# Mutations in a minibinder against a WYL domain-containing protein

The target was a WYL domain-containing protein from Myxococcota.

Target sequence: MSDSFVRYLLLLREIPTAPKHVDTATLARRLKDHGICVTRRTIQRDLERLSSRLPLHCNDASKPYAWAWHEGGGESFRALVLRVAKHVER

Starting minibinder: MKKAVKKFFKALEKILKRIEKELKRKGKSKKKRKKILKLIKKVKKAAKKFKKAKKESDNPDDEGVEEKAEDLFSALVDLFKEIDKLQ

Predicted complex (target, then binder):
Amino acid sequence: MSDSFVRYLLLLREIPTAPKHVDTATLARRLKDHGICVTRRTIQRDLERLSSRLPLHCNDASKPYAWAWHEGGGESFRALVLRVAKHVER
Amino acid sequence: MKKAVKKFFKALEKILKRIEKELKRKGKSKKKRKKILKLIKKVKKAAKKFKKAKKESDNPDDEGVEEKAEDLFSALVDLFKEIDKLQ
Repeated sequence: MSDSFVRYLLLLREIPTAPKHVDTATLARRLKDHGICVTRRTIQRDLERLSSRLPLHCNDASKPYAWAWHEGGGESFRALVLRVAKHVER
Repeated sequence: MKKAVKKFFKALEKILKRIEKELKRKGKSKKKRKKILKLIKKVKKAAKKFKKAKKESDNPDDEGVEEKAEDLFSALVDLFKEIDKLQ
């Protein structure tokens, strides 16, 4: 069981900006490193829900599905996440 | 998990205060400053709603708590998109 807020925050932090992509298998491993054990299906569901409001893109031409921020679309939010982590460390 | 959420909101509060201070010092156009301050209020309101929903829920997978988390992230993106326009 994990807090969906923390799961969402970590997912959004780990997603690169296009043209780089990250697949759900890699995201699952990265979340596990943070103590969050969720399936690739759960990650895909989370990202599909978030993409309805956030500028995320899914490459679904083959599996495992891969995700990226649209070019320019996620820079300000990724900067916020990194800034928040920096302040927490201080 | 509770600790990480508390750290996130503490850092967010500091960042929002910093943005408010910079808006006052820079003498930005009244219209642009007002829009960003409104977005900051929206973020604070969404954060308060999320915290309330989380406190009242016994289930961390509560759909209402998830919805409030999504609202908060959306408000943050809107705020920082507008800040980026100031360059």

All structures and binding outcomes described here were computed, and none was measured.

## A11L

Ala11, in the binder's first helix, rested against the target's Val84. Next to the parent, here the starting design, the A11L variant was predicted to bind equally well. Leucine reached the target's Arg83 as well as Val84, but the wider contact apparently added little, and alanine was retained.

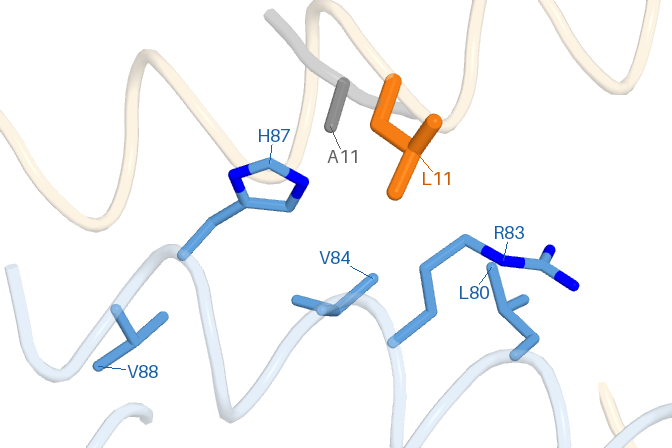
A11L near the target's Arg83 and Val84, with the old side chain in gray, the new one in orange and target residues in blue. Throughout, dashed lines are the polar contacts of just the one model drawn; some don't hold up in repeat predictions, and the text doesn't count them.

## F8A/E66N

Phe8 in helix 1 contacted the target's Phe5, Leu9 and Val84, while Glu66 in helix 3 met the target's Ser4 and formed a salt bridge with Arg49. With F8A/E66N made, predicted binding was better, and this variant became the parent. Ala8 kept only Phe5, and Asn66 gave up the salt bridge but hydrogen-bonded to Ser4. The binder's Val5 and Phe9 also reached the target's Asp3 and Phe5, respectively. Removing the ring may have let the helix settle, although this variant could not separate the two mutations.

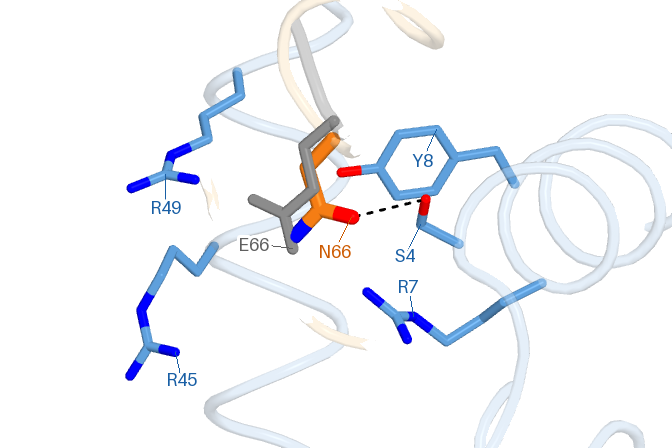
E66N with the target's Ser4, Tyr8 and Arg49.

## A8L/E70Y

The binder's Ala8 touched the target's Phe5, and Glu70 in helix 3 lay against the target's Tyr8 and Arg49, hydrogen-bonding to the tyrosine. In terms of predicted binding, A8L/E70Y made the binder far inferior to the parent, and it was discarded. No reliable complex emerged, so its contacts could not be read. Added bulk at either site, or the loss of an acid beside arginine, could have been responsible.

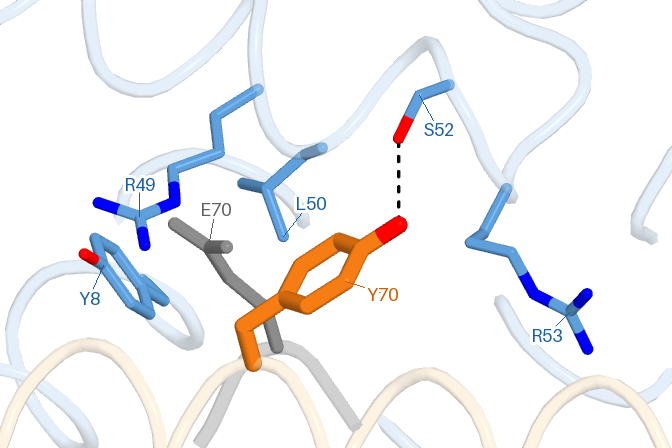
E70Y with the target's Tyr8, Arg49 and Arg53.

## I15S

Ile15 in helix 1 leaned on the target's Leu80 and Arg83. Under I15S, the computed affinity did not move appreciably, and isoleucine stayed. Serine only grazed those residues, but the binder's Leu12 now met Leu80, perhaps making up for the lost hydrophobic surface.

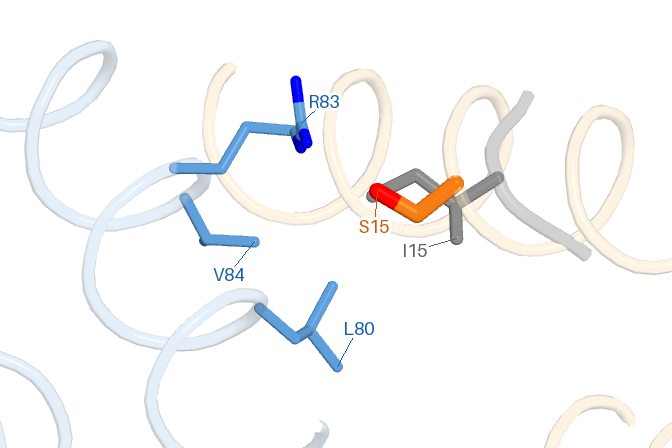
I15S with the target's Leu80, Arg83 and Val84.

## S74L

Ser74 in helix 3 lay against the target's Arg53. The S74L variant was predicted to bind as well as the parent and was not adopted. Leucine kept that contact and the binder's Val77 also reached Arg53, while its Leu76 lost the target's Leu80. These changes may have cancelled out.

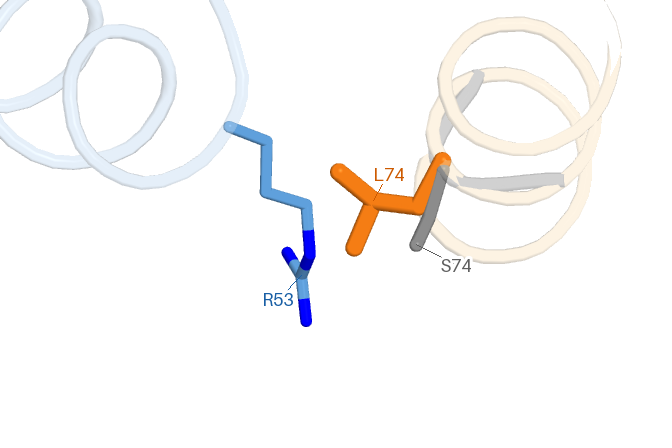
S74L beside the target's Arg53, with the old binder laid onto the new pose.

## L76K

Leu76 in helix 3 sat against the target's Phe77 and Leu80. When L76K was made, predicted binding was far poorer, so leucine was kept. The variant could not be placed on the target with confidence. Lysine probably brought a charge into a hydrophobic patch, where shedding its water would be costly.

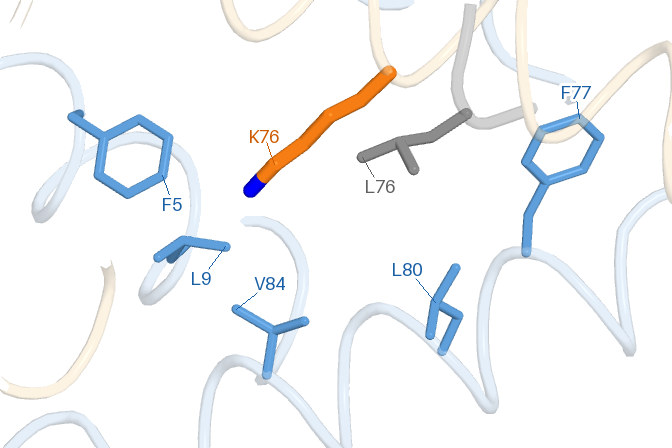
L76K among the target's Phe5, Leu9, Phe77 and Leu80.

## K7L

Lys7 in helix 1 touched the target's His87. For modelled binding, K7L left the binder on par with the parent, which was retained. Leucine made only a glancing contact with His87, suggesting that little depended on this peripheral site.

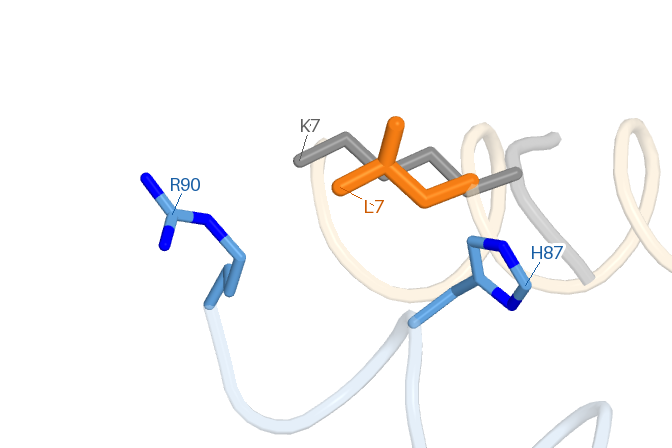
K7L near the target's His87 and Arg90.

## A11T

In the current parent, the binder's Ala11 contacted the target's His87. Under A11T, predicted affinity was essentially unchanged, and alanine remained. Threonine touched both Val84 and His87 of the target. As with leucine, the extra contact seemed to be tolerated without reward.

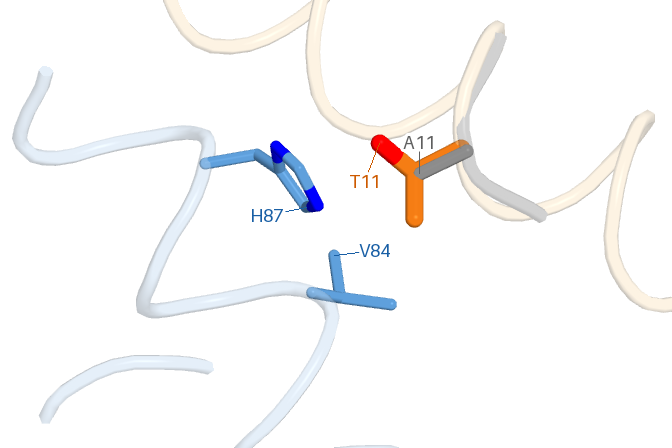
A11T with the target's Val84 and His87.

## F50Y

Phe50 in helix 2 rested on the target's Phe5. Compared with the parent, the F50Y variant was predicted to bind better, and it was carried forward. Tyrosine preserved the ring contact and added hydrogen bonds to the target's Asp3 and the backbone of Phe5. The binder's Asp61 also gained a salt bridge with the target's Arg45. The hydroxyl probably helped by satisfying polar groups beside the hydrophobic patch.

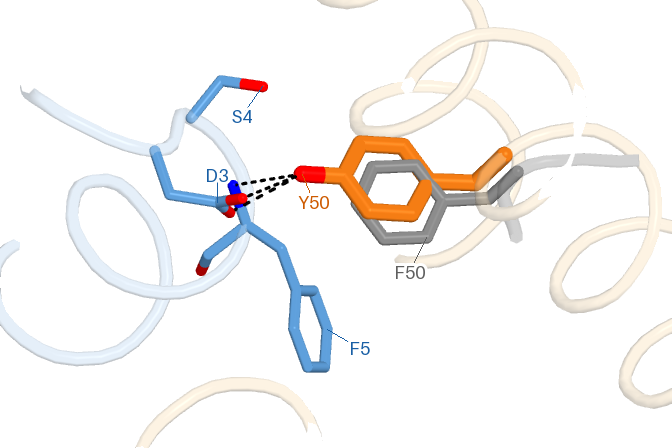
F50Y with the target's Asp3, Ser4 and Phe5.

## D61N

Asp61, in the loop before helix 3, formed salt bridges with the target's Arg7 and Arg45. With D61N made, expected binding was comparable, and the parent stood. The neutral asparagine lost these bridges and merely brushed the target's Met1. Nearby contacts rearranged, with the binder's Asn66 bonding to the backbone of the target's Ser4. Exposed salt bridges often contribute little, which may explain the tolerance.

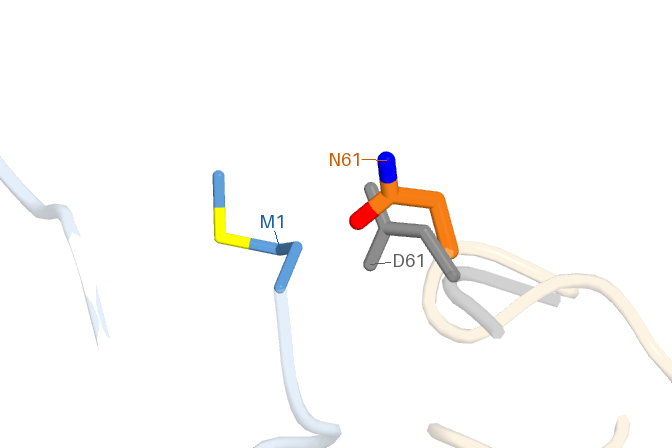
D61N near the target's Met1, with the old binder laid onto the new pose.

## A8F

The binder's Ala8 still touched the target's Phe5, and A8F restored the original ring. In predicted binding, this made the binder inferior to the parent, so alanine was kept. Phenylalanine regained the target's Leu9 and Val84, but the binder's Tyr50 lost its hydrogen bond to Asp3, and its Val5 lost contact with the same target residue. The ring presumably disturbed the neighbouring fit. A preference for a small residue here would also agree with both earlier variants at position 8.

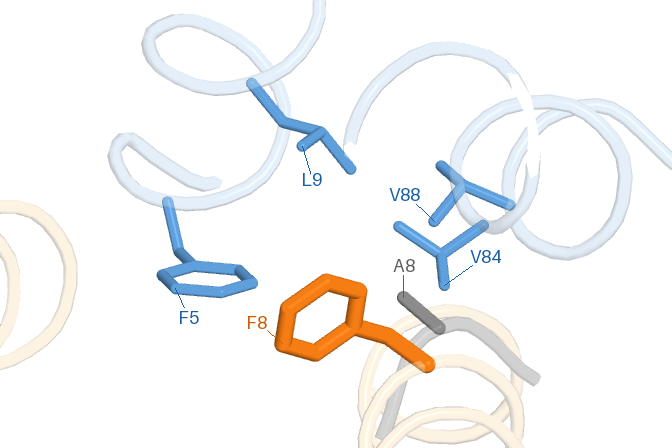
A8F with the target's Phe5, Leu9 and Val84.

## Y50N/E63Q

The binder's Tyr50 lay on the target's Phe5 and hydrogen-bonded to its backbone and to Asp3, while Glu63 in helix 3 paired with the target's Arg49. Under Y50N/E63Q, computed affinity moved downward, and neither mutation was kept. Asn50 scarcely reached Phe5, Gln63 had no stable partner, and salt bridges to the target's Arg45 and Arg53 also disappeared. Losing either the ring or the charge could have contributed.

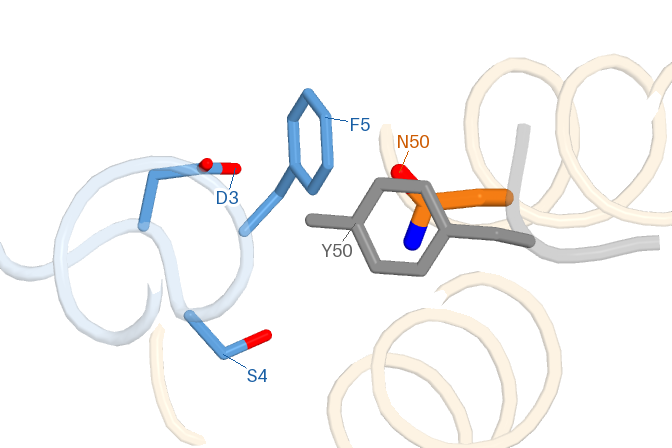
Y50N with the target's Asp3, Ser4 and Phe5.

## A69G

Ala69 in helix 3 contacted the target's Tyr8. Next to the parent, the A69G variant was predicted to bind better and replaced it. Glycine only skimmed the target's Ser4 and Phe5, and the binder shifted. Its Tyr50 and Val65 gained contacts with the target's Asp3, and its Asn66 made a backbone hydrogen bond to Ser4, while its Val5, Ala8 and Ala11 lost contacts. Although glycine usually destabilizes helices, removing the methyl group may have allowed a better fit around the target's N-terminus.

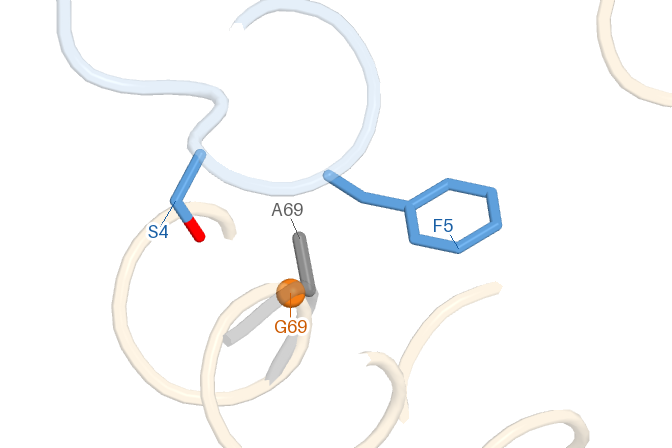
A69G near the target's Ser4 and Phe5, with the old binder laid onto the new pose.

## D62L

Asp62, in the binder's loop, made a backbone hydrogen bond with the target's Ser2. Once D62L was made, predicted binding was poorer, and aspartate was retained. Leucine lay against the target's Asp3 instead, and the binder's Asn66 and Glu70 lost their backbone hydrogen bonds with Ser4, although Glu70 formed another bond to it. A hydrophobic side chain seemed to unsettle this polar network.

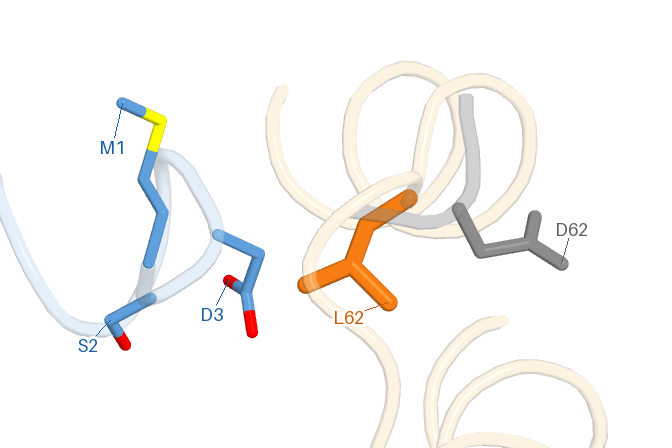
D62L with the target's Met1, Ser2 and Asp3.

## I15R/D78E

The binder's Ile15 contacted the target's Leu80 and Arg83, and Asp78 in helix 3 formed a salt bridge with the target's Arg53. In terms of modelled binding, I15R/D78E left the binder inferior to the parent, and the pair was dropped. Arg15 kept only Leu80, and Glu78 found no lasting partner. Since serine had been tolerated at position 15, losing isoleucine seemed an insufficient explanation. Repulsion from Arg83 or the broken salt bridge was more plausible.

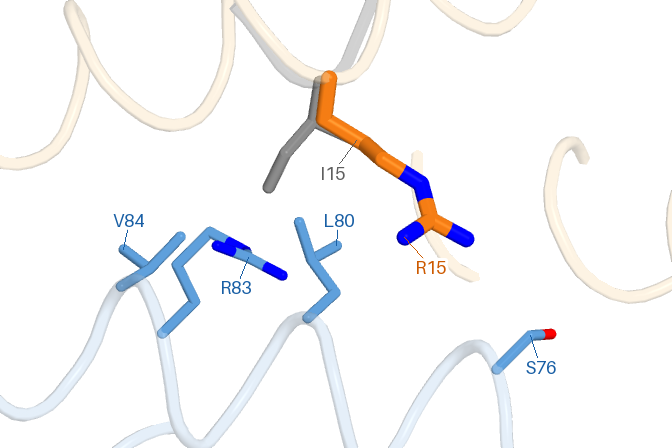
I15R with the target's Leu80, Arg83 and Val84.

## A11E/V77I

The binder's Ala11 now only grazed the target's Arg83 and His87, while Val77 in helix 3 met the target's Arg53, Leu54 and Phe77. Under A11E/V77I, predicted affinity moved upward, making this variant the parent. Glu11 lay against Arg83 and His87, Ile77 kept valine's partners, and the binder's Phe73 gained the target's Leu9. The acid may have suited its basic surroundings, though no salt bridge appeared, and isoleucine may have filled its site better. Neither was tested alone.

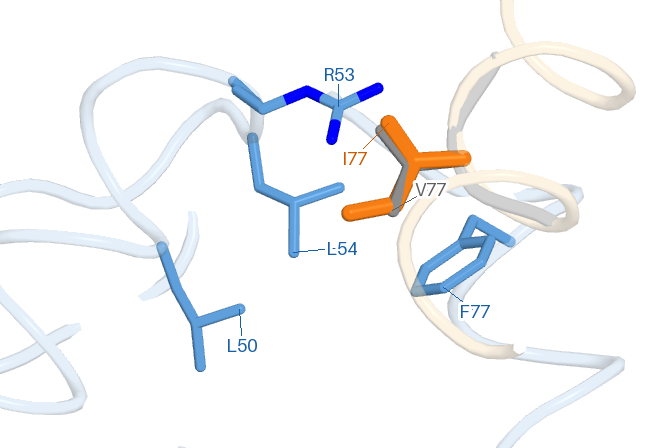
V77I with the target's Leu50, Arg53, Leu54 and Phe77.

## F80Y

Phe80 in helix 3 contacted the target's Ser76, Phe77 and Leu80. The F80Y variant and the parent were predicted to bind about equally well, so phenylalanine stayed. Tyrosine kept the same partners. Unlike at position 50, the hydroxyl found no hydrogen bond to the target, which probably explained its lack of effect.

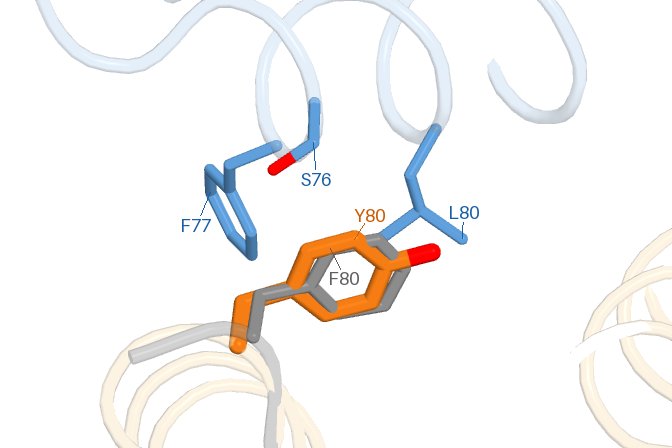
F80Y with the target's Ser76, Phe77 and Leu80.

## E70D

The binder's Glu70 lay against and hydrogen-bonded with the target's Ser4 and Tyr8, and formed a salt bridge with Arg49. With E70D made, expected binding was poorer, and glutamate was kept. Aspartate retained polar links to the same residues but no longer packed against Ser4 and Tyr8. Charge alone thus seemed insufficient, and glutamate's extra methylene probably improved the fit.

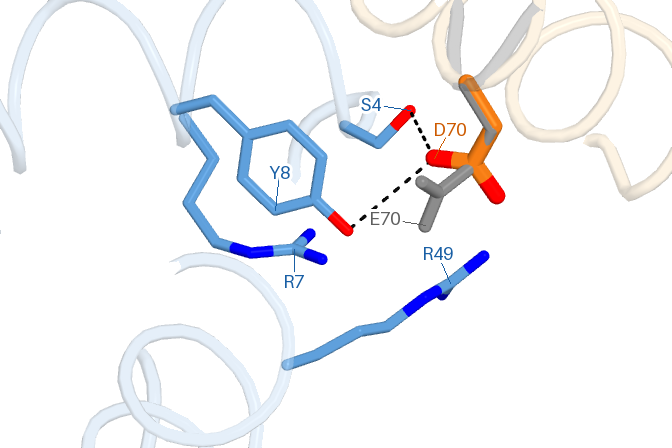
E70D with the target's Ser4, Tyr8 and Arg49.

## K7R

The binder's Lys7 remained against the target's His87. In predicted binding, K7R put the binder on par with the parent and was not adopted. Arginine made the same contact and, like leucine before it, suggested a permissive position.

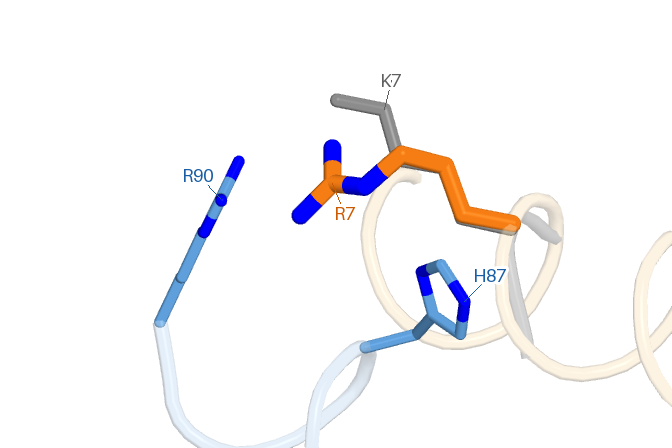
K7R near the target's His87 and Arg90.

## The final design

The best design carried F8A/A11E/F50Y/E66N/A69G/V77I. It was predicted to bind far better than the starting design, and its interface was modelled with confidence.

Final sequence: MKKAVKKAFKELEKILKRIEKELKRKGKSKKKRKKILKLIKKVKKAAKKYKKAKKESDNPDDEGVNEKGEDLFSALIDLFKEIDKLQ

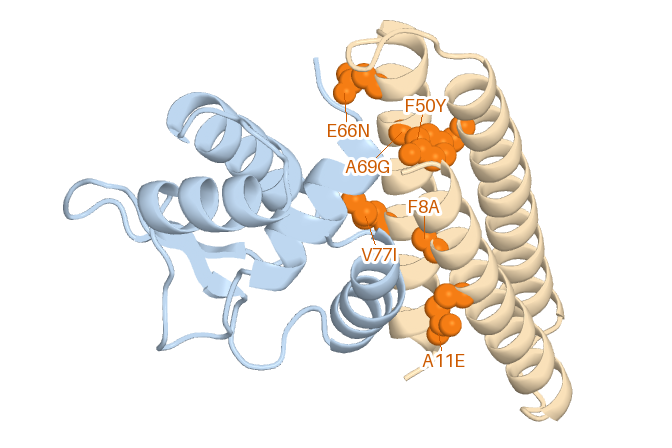
The final complex, with the target in pale blue, the binder in pale orange and side chains that differ from the start as orange spheres.

## What the predictions favored

The predictions favored a hydrophobic face on the binder's third helix, with Leu72, Phe73, Leu76, Ile77 and Phe80 covering the target's Phe5, Tyr8, Leu9, Leu12, Leu50, Leu54, Phe77 and Leu80. Leu72 and Phe73 were never mutated, so their importance was inferred from contacts alone.

Around this core, the target's N-terminal residues favored polar partners: tyrosine at binder position 50 for Asp3 and Phe5, and glutamate at 70 for Ser4, Tyr8 and Arg49. The binder's Asp62 was preferred to leucine, and its Asn66, Asp78 and Glu11 suited the target's Ser4, Arg53 and Arg83, although their individual contributions were not isolated. Small residues were favored at binder positions 8 and 69, while positions 7, 61 and 74 tolerated the substitutions tried.

The clearest things to avoid were a positive charge at binder position 76, a large ring at 8, a shortened acid at 70 and leucine at 62. Additional contacts alone did not reliably improve predicted binding, and at positions 8 and 69 the smaller residue appeared to let the rest of the interface fit better.